Designing a minibinder against an Enterobacteriaceae prophage protein

A histidine, able both to form hydrogen bonds and to lie against nonpolar side chains, marks one end of the binding site on this prophage protein from Enterobacteriaceae. From there the site runs along a largely hydrophobic helical surface edged with acidic residues.

Target sequence: MHKIPFDVLVHSENALILAKEMDALLLKLIDVPESGDESDSMMFSAVRTLLTPVINELNTVMAIHENNNSPHTGE

Starting binder, 92 residues: DIARELYRRIRRFRRVVREAKRLARQSEDPTRDRFLQALDNLDEILDVLEEMADIIARNGGSLAGLTPKVPEAEAEITDSIAEANRAAVEAQ

Backbone model:
């Protein structure tokens, strides 16, 4: 069958959780009282901007399998 | 310590990504390549974060001067991530 293994979904969800945790850390680094150098916080902001579409793609791909493999949703 | 916090999170992150990629490569599911591409993009972002952590560690944990020391790496990393994202969008 063309189903992705459950272990792939488990580890991918863990990666997603860690990506969201990293995103939150980067936000705190941007918001921490800096020494007044806005350029340094802009680097963290740039990484967050790059991280967002990857998080969205992982969510999307995982959602395909949740909907297809969830028997209680009555698809 | 900001650098130590980043290294700790990056290390844990890489282990999870590596295992997810290993398992995804064994699958024949049509969405496998989308999983692999997204996970590859995460690896590239982690490379960026690790370079930033290296700079912070050399500066004694200070964020001061990060931007002047990073601009060349930023351009290369931004280009690499943008290319990877473009490939992921096209694979949809």
């Amino acid at each position: 069958m063309h189903k992705i293994p459950f272990d792939v979904l488990v580890h991918s969800e863990n990666a997603l959780i860690l990506a969201k945790e990293m995103d939150a850390l980067l936000l705190k680094l941007i918001d921490v009282p800096e020494s007044g150098d806005e350029s340094d916080s802009m680097m963290f902001s740039a990484v967050r901007t790059l991280l967002t579409p990857v998080i969205n793609e992982l969510n999307t791909v995982m959602a395909i399998h949740e909907n297809n493999n969830s028997p209680h949703t009555g698809e | 310590d900001i650098a130590r916090e980043l290294y700790r999170r990056i290390r844990r992150f890489r282990r999870v990504v590596r295992e997810a990629k290993r398992l995804a490569r064994q699958s024949e599911d049509p969405t496998r390549d989308r999983f692999l591409q997204a996970l590859d993009n995460l690896d590239e972002i982690l490379d960026v974060l690790e370079e930033m952590a290296d700079i912070i560690a050399r500066n004694g944990g200070s964020l001061a001067g990060l931007t002047p020391k990073v601009p060349e790496a930023e351009a290369e990393i931004t280009d690499s991530i943008a290319e990877a994202n473009r490939a992921a969008v096209e694979a949809q």

All structures and outcomes here come from computer prediction of the interface, not from measurement.

In the starting model, the binder's first helix lies along the target from D7 to L29. Its second helix runs from that histidine, target H65, to target M43, and its third helix and loops add further contacts. Every swap is made in the binder, and each variant is compared with the baseline, the best design so far.

Variant 1. Is binding worse or better with R34->Q + L42->F? Result: Far worse, by prediction. In the baseline's second helix, R34 forms a salt bridge with target E57 and L42 rests against target V54. Glutamine removes the charge and phenylalanine adds bulk. Either could be responsible, but the variant has no reliable modelled pose to inspect. Both swaps are dropped.

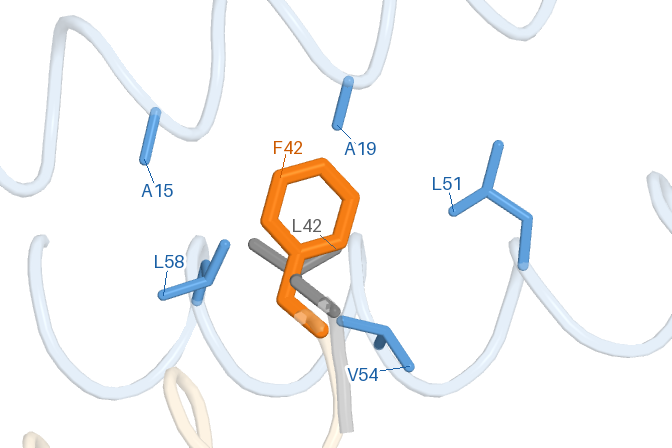
L42->F beside target A15, A19, L51, V54 and L58, with the old side chain gray, the new one orange and the target's residues blue. Each close-up shows one of several predicted models, with close polar atoms joined by dashes; the text follows the consensus of the predictions, so the two can differ.

Variant 2. If I2->M + T31->H were adopted, would it be worth keeping? Result: No, predicted binding declines sharply. Binder I2, at the start of the first helix, touches target L29, while T31, early in the second, hydrogen-bonds to target H65. A larger side chain might spoil that bond, but the new contacts are uncertain and the methionine could also be at fault.

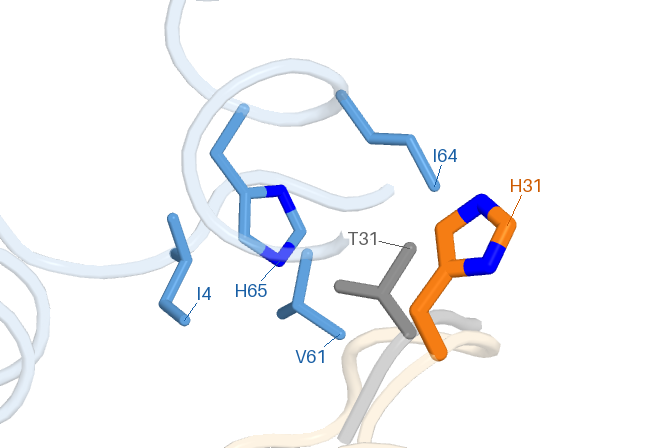
T31->H near target I4, V61, I64 and H65.

Variant 3. Is there any binding benefit from F35->W? Result: None; it is a large predicted liability. F35, on the binder's second helix, sits in a pocket formed by target I4, V8, L9, S12, V61, M62 and H65. With tryptophan the binder cannot be placed with confidence, perhaps because the double ring is too large to fit comfortably.

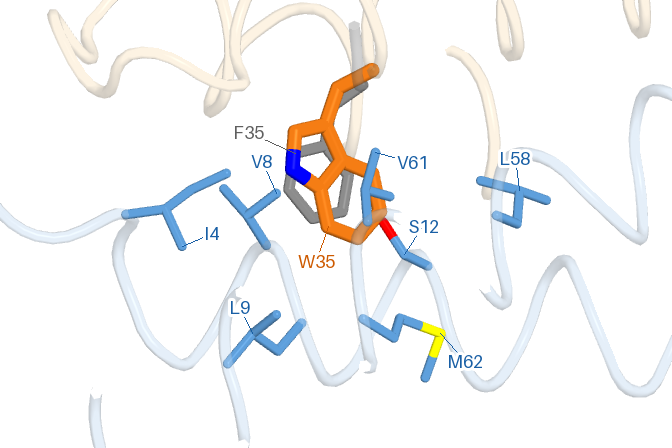
F35->W among target I4, V8, L9, S12, L58, V61 and M62.

Variant 4. With A38->L, does the binder become less sticky toward the target? Result: Yes, it is predicted to be much less sticky. Binder A38 lies a helical turn beyond F35, with its methyl group against target L58. No dependable pose emerges for leucine, suggesting that the helices approach too closely here for its longer side chain.

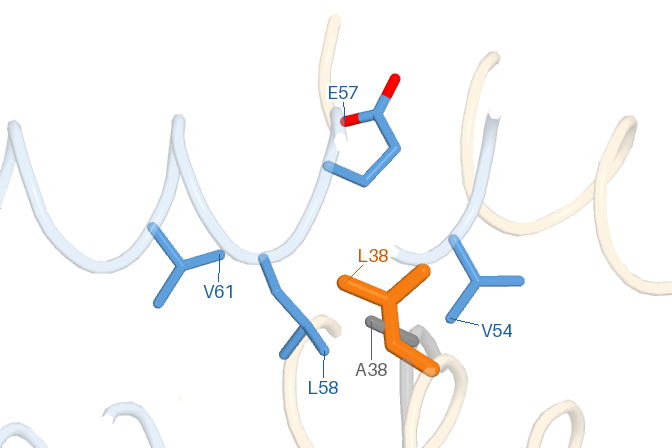
A38->L beside target V54, E57, L58 and V61.

Variant 5. Would ordering F35->E give you a better binder than the baseline? Result: No, a far worse one is expected. The swap trades the ring in the pocket by target H65 for a carboxylate, and the model settles on no convincing complex. Burying a charge among mostly nonpolar residues is probably too costly.

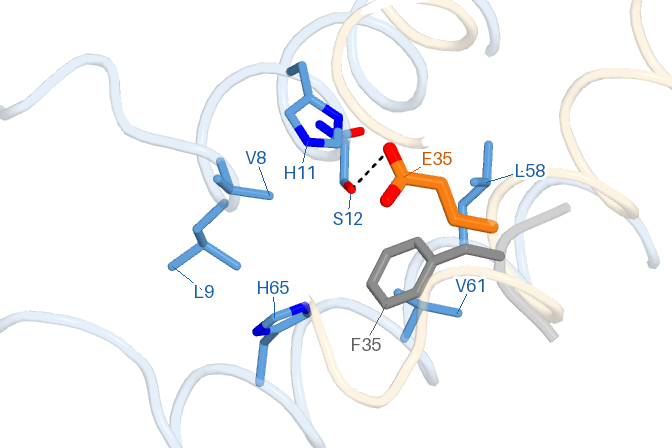
F35->E with target V8, L9, H11, S12, L58, V61 and H65.

Variant 6. Is T31->N + F35->I a poorer binder than the baseline? Result: Yes, much poorer in the prediction. Asparagine may not reproduce threonine's hydrogen bond to target H65, and branched isoleucine may fill the pocket less well than a flat ring. With paired swaps and an uncertain pose, these explanations cannot be separated. The starting design remains the baseline.

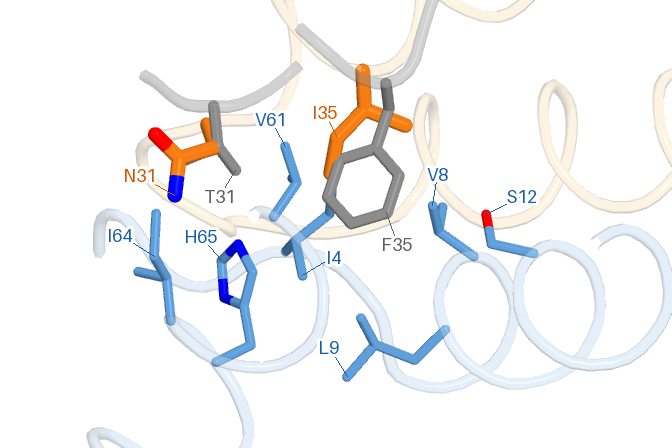
T31->N + F35->I laid onto the earlier design's pose, with target I4, V8, L9, S12, V61, I64 and H65.

Variant 7. Is binding worse or better with L6->W + I81->M? Result: Predicted binding is worse. In the binder's first helix, L6 only grazes target M22 and L25, whereas tryptophan reaches target L26 and L29. In the third, position 81 moves from target L50 to P53. Binder M52 and E74 lose contact with target M43, so the new packing may come at a cost elsewhere. Neither swap is kept.

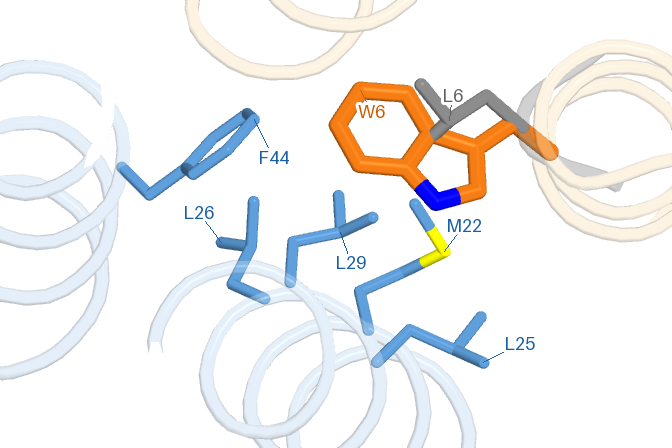
L6->W near target M22, L25, L26, L29 and F44.

Variant 8. Would R9->F + L39->Q be worth keeping for binding? Result: Not especially; computed binding barely changes. Binder position 9, in the first helix, exchanges a salt bridge to target E21 for nonpolar contact with target L18 and M22. Position 39 remains at the fringe of the interface. The pose shifts, and the second helix both gains and loses contacts, changes that may roughly cancel. The baseline stays.

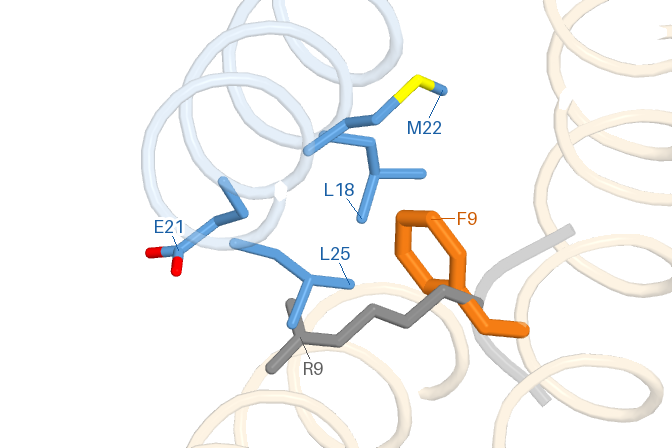
R9->F beside target L18, E21, M22 and L25.

Variant 9. Does L66->A bring any binding benefit? Result: Yes, a predicted benefit. L66, in the binder loop after the second helix, leans on target D40 and F44, whereas alanine makes no lasting contact. Binder S62 takes over from T67 in hydrogen-bonding to target D40, binder M52 reaches target V47, and binder R12 forms a salt bridge with target E21. The smaller side chain may let the rest of the interface settle more favorably. This variant becomes the baseline.

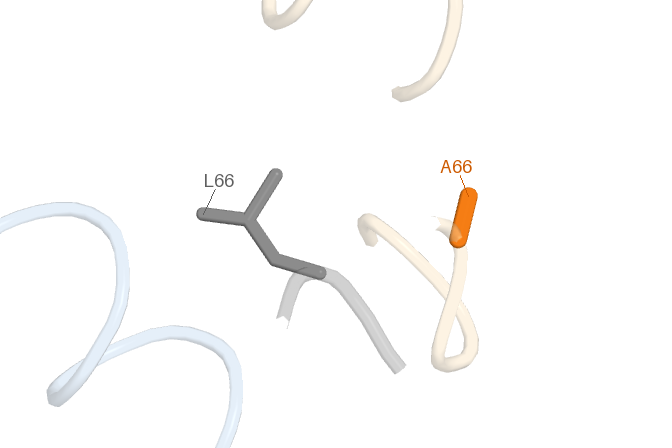
L66->A, with the old binder laid onto the new pose and no target residue close enough to draw.

Variant 10. Does F13->L make the binder less sticky? Result: No, it is predicted to become stickier. At this first-helix position, leucine retains the ring's contacts with target A15, L18 and A19 but lets go of M22. Binder I77 now meets target L50, although the salt bridge from binder R12 disappears. Leucine may suit this alanine-lined patch better than a rigid ring does. The swap is carried forward.

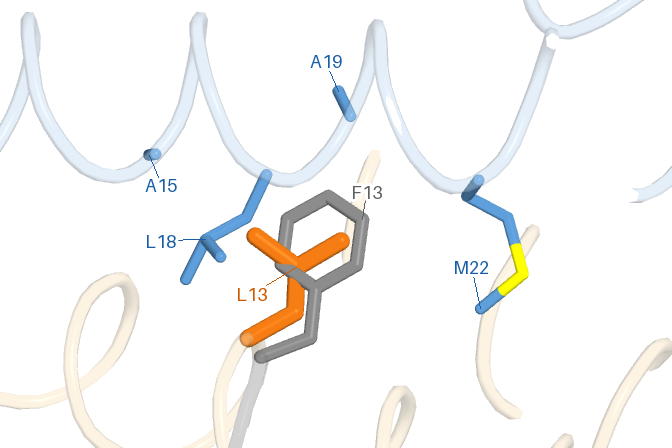
F13->L against target A15, L18, A19 and M22.

Variant 11. Would ordering E74->R give you a better binder than you have now? Result: No, an equivalent one, by prediction. E74, in the binder's third helix, lies against target L50, while arginine merely brushes target A46. Neither forms a salt bridge with the target, which may be why reversing the charge matters so little. E74 stays.

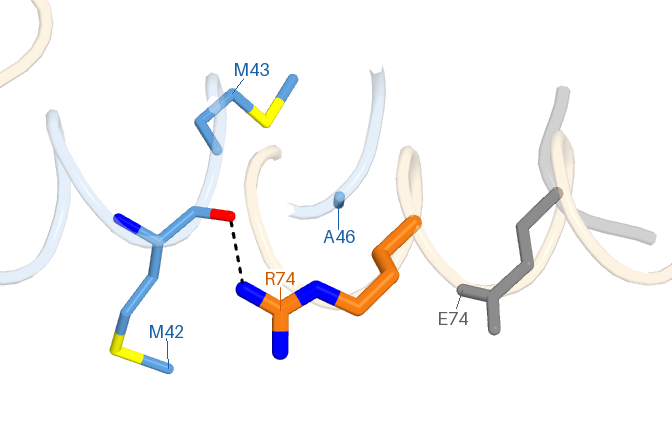
E74->R near target M42, M43 and A46, with the old binder laid onto the new pose.

Variant 12. Is V17->I + N85->R a poorer binder than the baseline? Result: No, it is a better one in the model. Binder position 17 skims target A15 both before and after. In the third helix, N85 has no regular partner, but arginine forms a salt bridge with target E57. Binder T31 and V70 also gain contacts. The charge pair is a plausible contributor, though neither swap is tested alone. Both join the baseline.

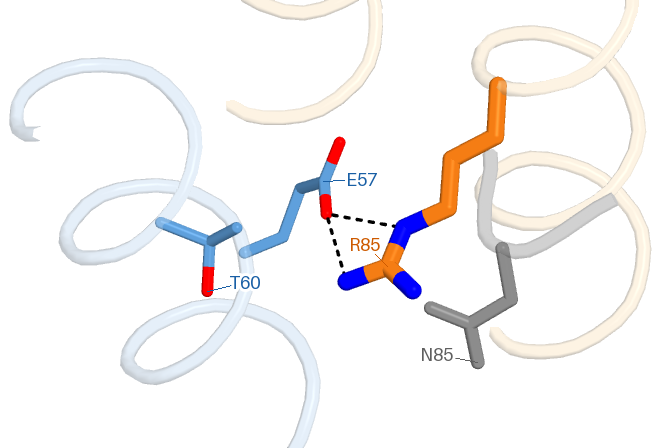
N85->R beside target E57 and T60, with the old binder laid onto the new pose.

Variant 13. Is binding worse or better with A24->L + R34->W? Result: Worse, as computed. Binder position 24, at the end of the first helix, still touches target V8. W34 spreads across target E57, T60, V61 and I64 but gives up arginine's salt bridge, and binder D29 loses its hydrogen bond to the backbone of target I4. Broader packing apparently fails to repay these losses, and the pair is dropped.

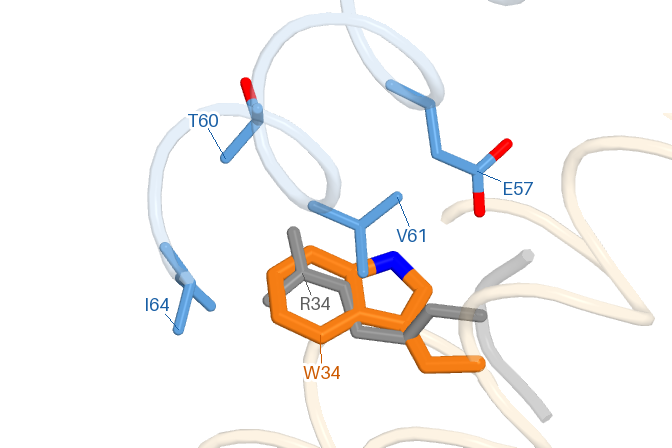
R34->W against target E57, T60, V61 and I64.

Variant 14. If L23->V + L42->W were adopted, would it be worth keeping? Result: No, predicted binding falls steeply. Binder position 23 keeps its contact with target D7 and adds H11. Where L42 meets just target V54, tryptophan also reaches target L18, A19, L51 and L58. Meanwhile binder L13 loses target A15, and binder V16 loses target H11 and N14. The large ring may lever the first helix away, though valine's part is unresolved.

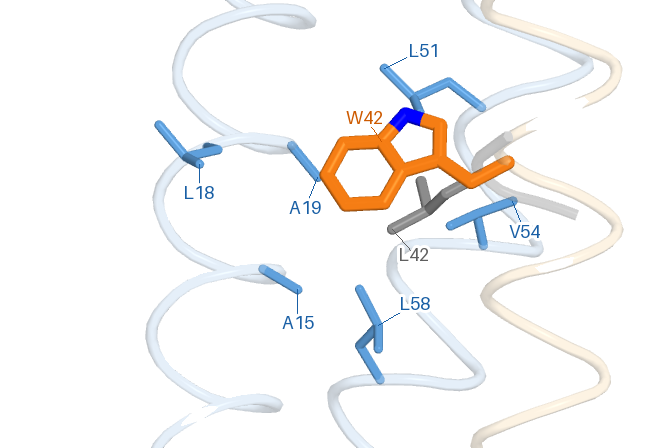
L42->W among target A15, L18, A19, L51, V54 and L58.

Variant 15. Any binding benefit from L13->I + L63->V? Result: None; the pair is a predicted liability and is not kept. Binder position 13 stays on target L18 but trades A15 for M22. In the binder's loop, V63 preserves leucine's contacts with target D40 and M43, including the backbone hydrogen bond to D40. These modest differences do not clearly explain the decline.

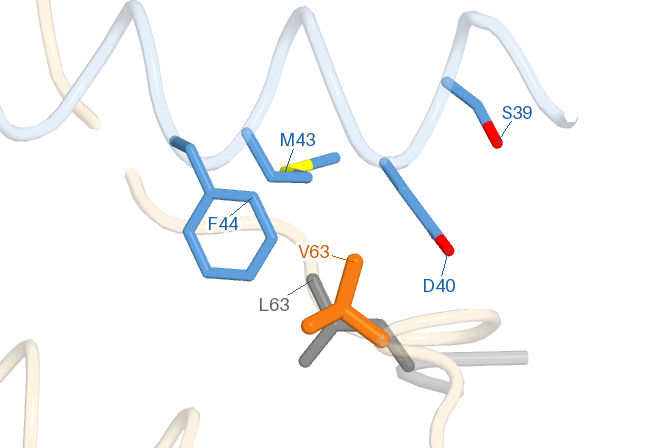
L63->V near target S39, D40, M43 and F44.

Variant 16. On the present baseline, does F35->W make the binder less sticky? Result: Yes, less sticky in the prediction. This time tryptophan is modelled in the pocket, gaining target L58 and losing V8. Binder A24 and S27 part from target V8 and P5, and binder D29 loses its hydrogen bond to target I4. The extra bulk seems to push the binder away from the start of the target chain. F35 stays.

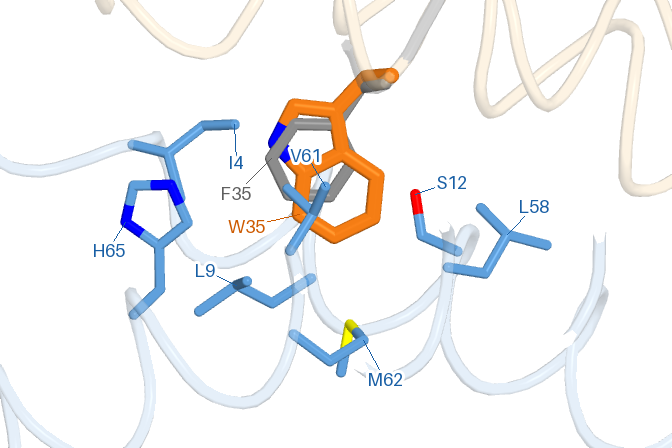
F35->W with target I4, L9, S12, L58, V61, M62 and H65.

Variant 17. Would ordering F35->Y give you a better binder? Result: No, an equivalent one is expected. Tyrosine keeps all of phenylalanine's pocket contacts and adds a hydrogen bond to target H65. That bond may only offset the cost of taking a hydroxyl group out of water. The baseline is unchanged.

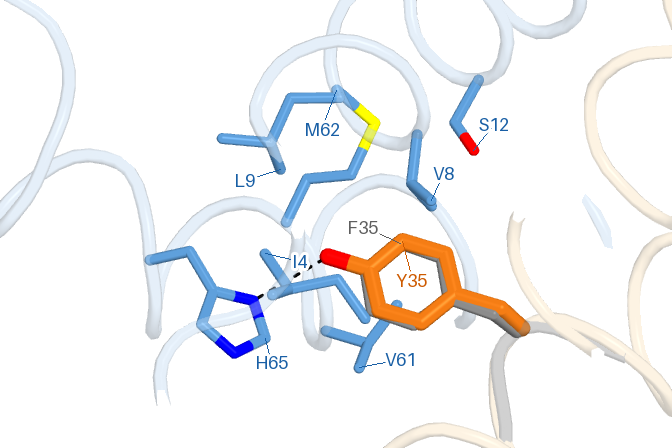
F35->Y among target I4, V8, L9, S12, V61, M62 and H65.

Variant 18. Is F35->A a poorer binder than the baseline? Result: Yes, it is predicted to be poorer. Alanine scarcely reaches target L9 and V61, and binder V16, A24 and S27 lose contacts too. A new hydrogen bond from binder D29 to target H65 apparently cannot make up for a largely empty pocket. The swap is dropped.

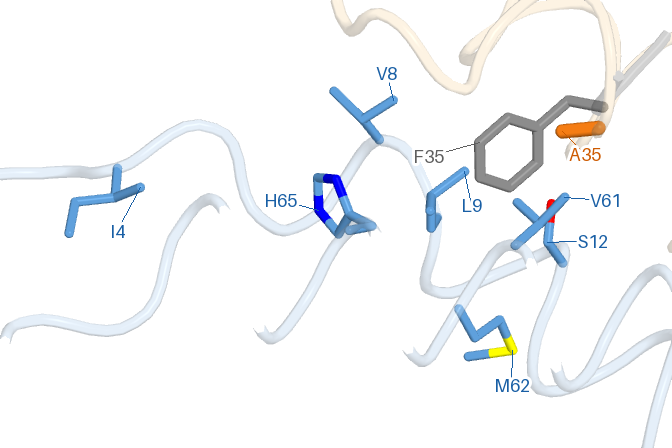
F35->A with target I4, V8, L9, S12, V61, M62 and H65.

The best design overall is variant 12, which carries F13->L + V17->I + L66->A + N85->R. Its interface is modelled with confidence, and its predicted binding is far better than that of the starting design.

Final sequence: DIARELYRRIRRLRRVIREAKRLARQSEDPTRDRFLQALDNLDEILDVLEEMADIIARNGGSLAGATPKVPEAEAEITDSIAEARRAAVEAQ

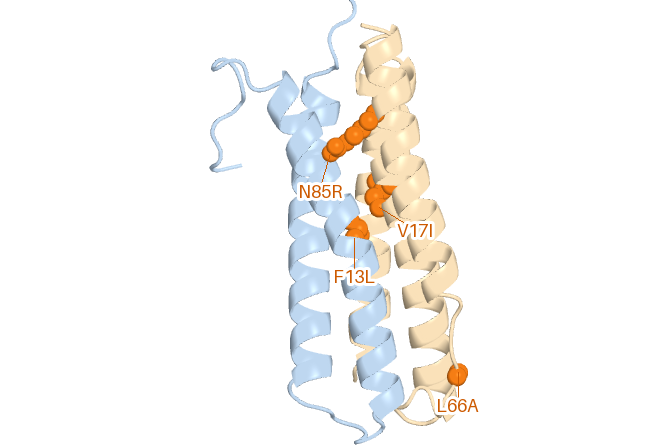
The whole final complex, with the target pale blue, the binder pale orange and the side chains that differ from the start as orange spheres.

What does this target want from a binder? The predictions favor a single aromatic ring, phenylalanine or tyrosine, at binder position 35 to fill the pocket beside target H65. They prefer leucine to phenylalanine at position 13, against target A15 and L18, and alanine to leucine at loop position 66. Along the binder's second helix, a small A38 and the nonpolar L42, I45, L49 and M52 cover the target's hydrophobic face.

Around that core, the favored design pairs binder R34 and R85 with target E57. It also forms hydrogen bonds from binder D29 to the backbone of target I4, from binder T31 to target H65, and from binder S62 and the L63 backbone to target D40, although no variant isolates the worth of these polar contacts.

The predictions argue against tryptophan, glutamate or alanine at position 35 and against leucine's bulk at 38. Less firmly, because those swaps come in pairs, they discourage aromatic rings at 42 and replacing T31 or R34. On this target, a larger side chain can touch more of the surface and still lower predicted binding, so check what the rest of the interface gives up.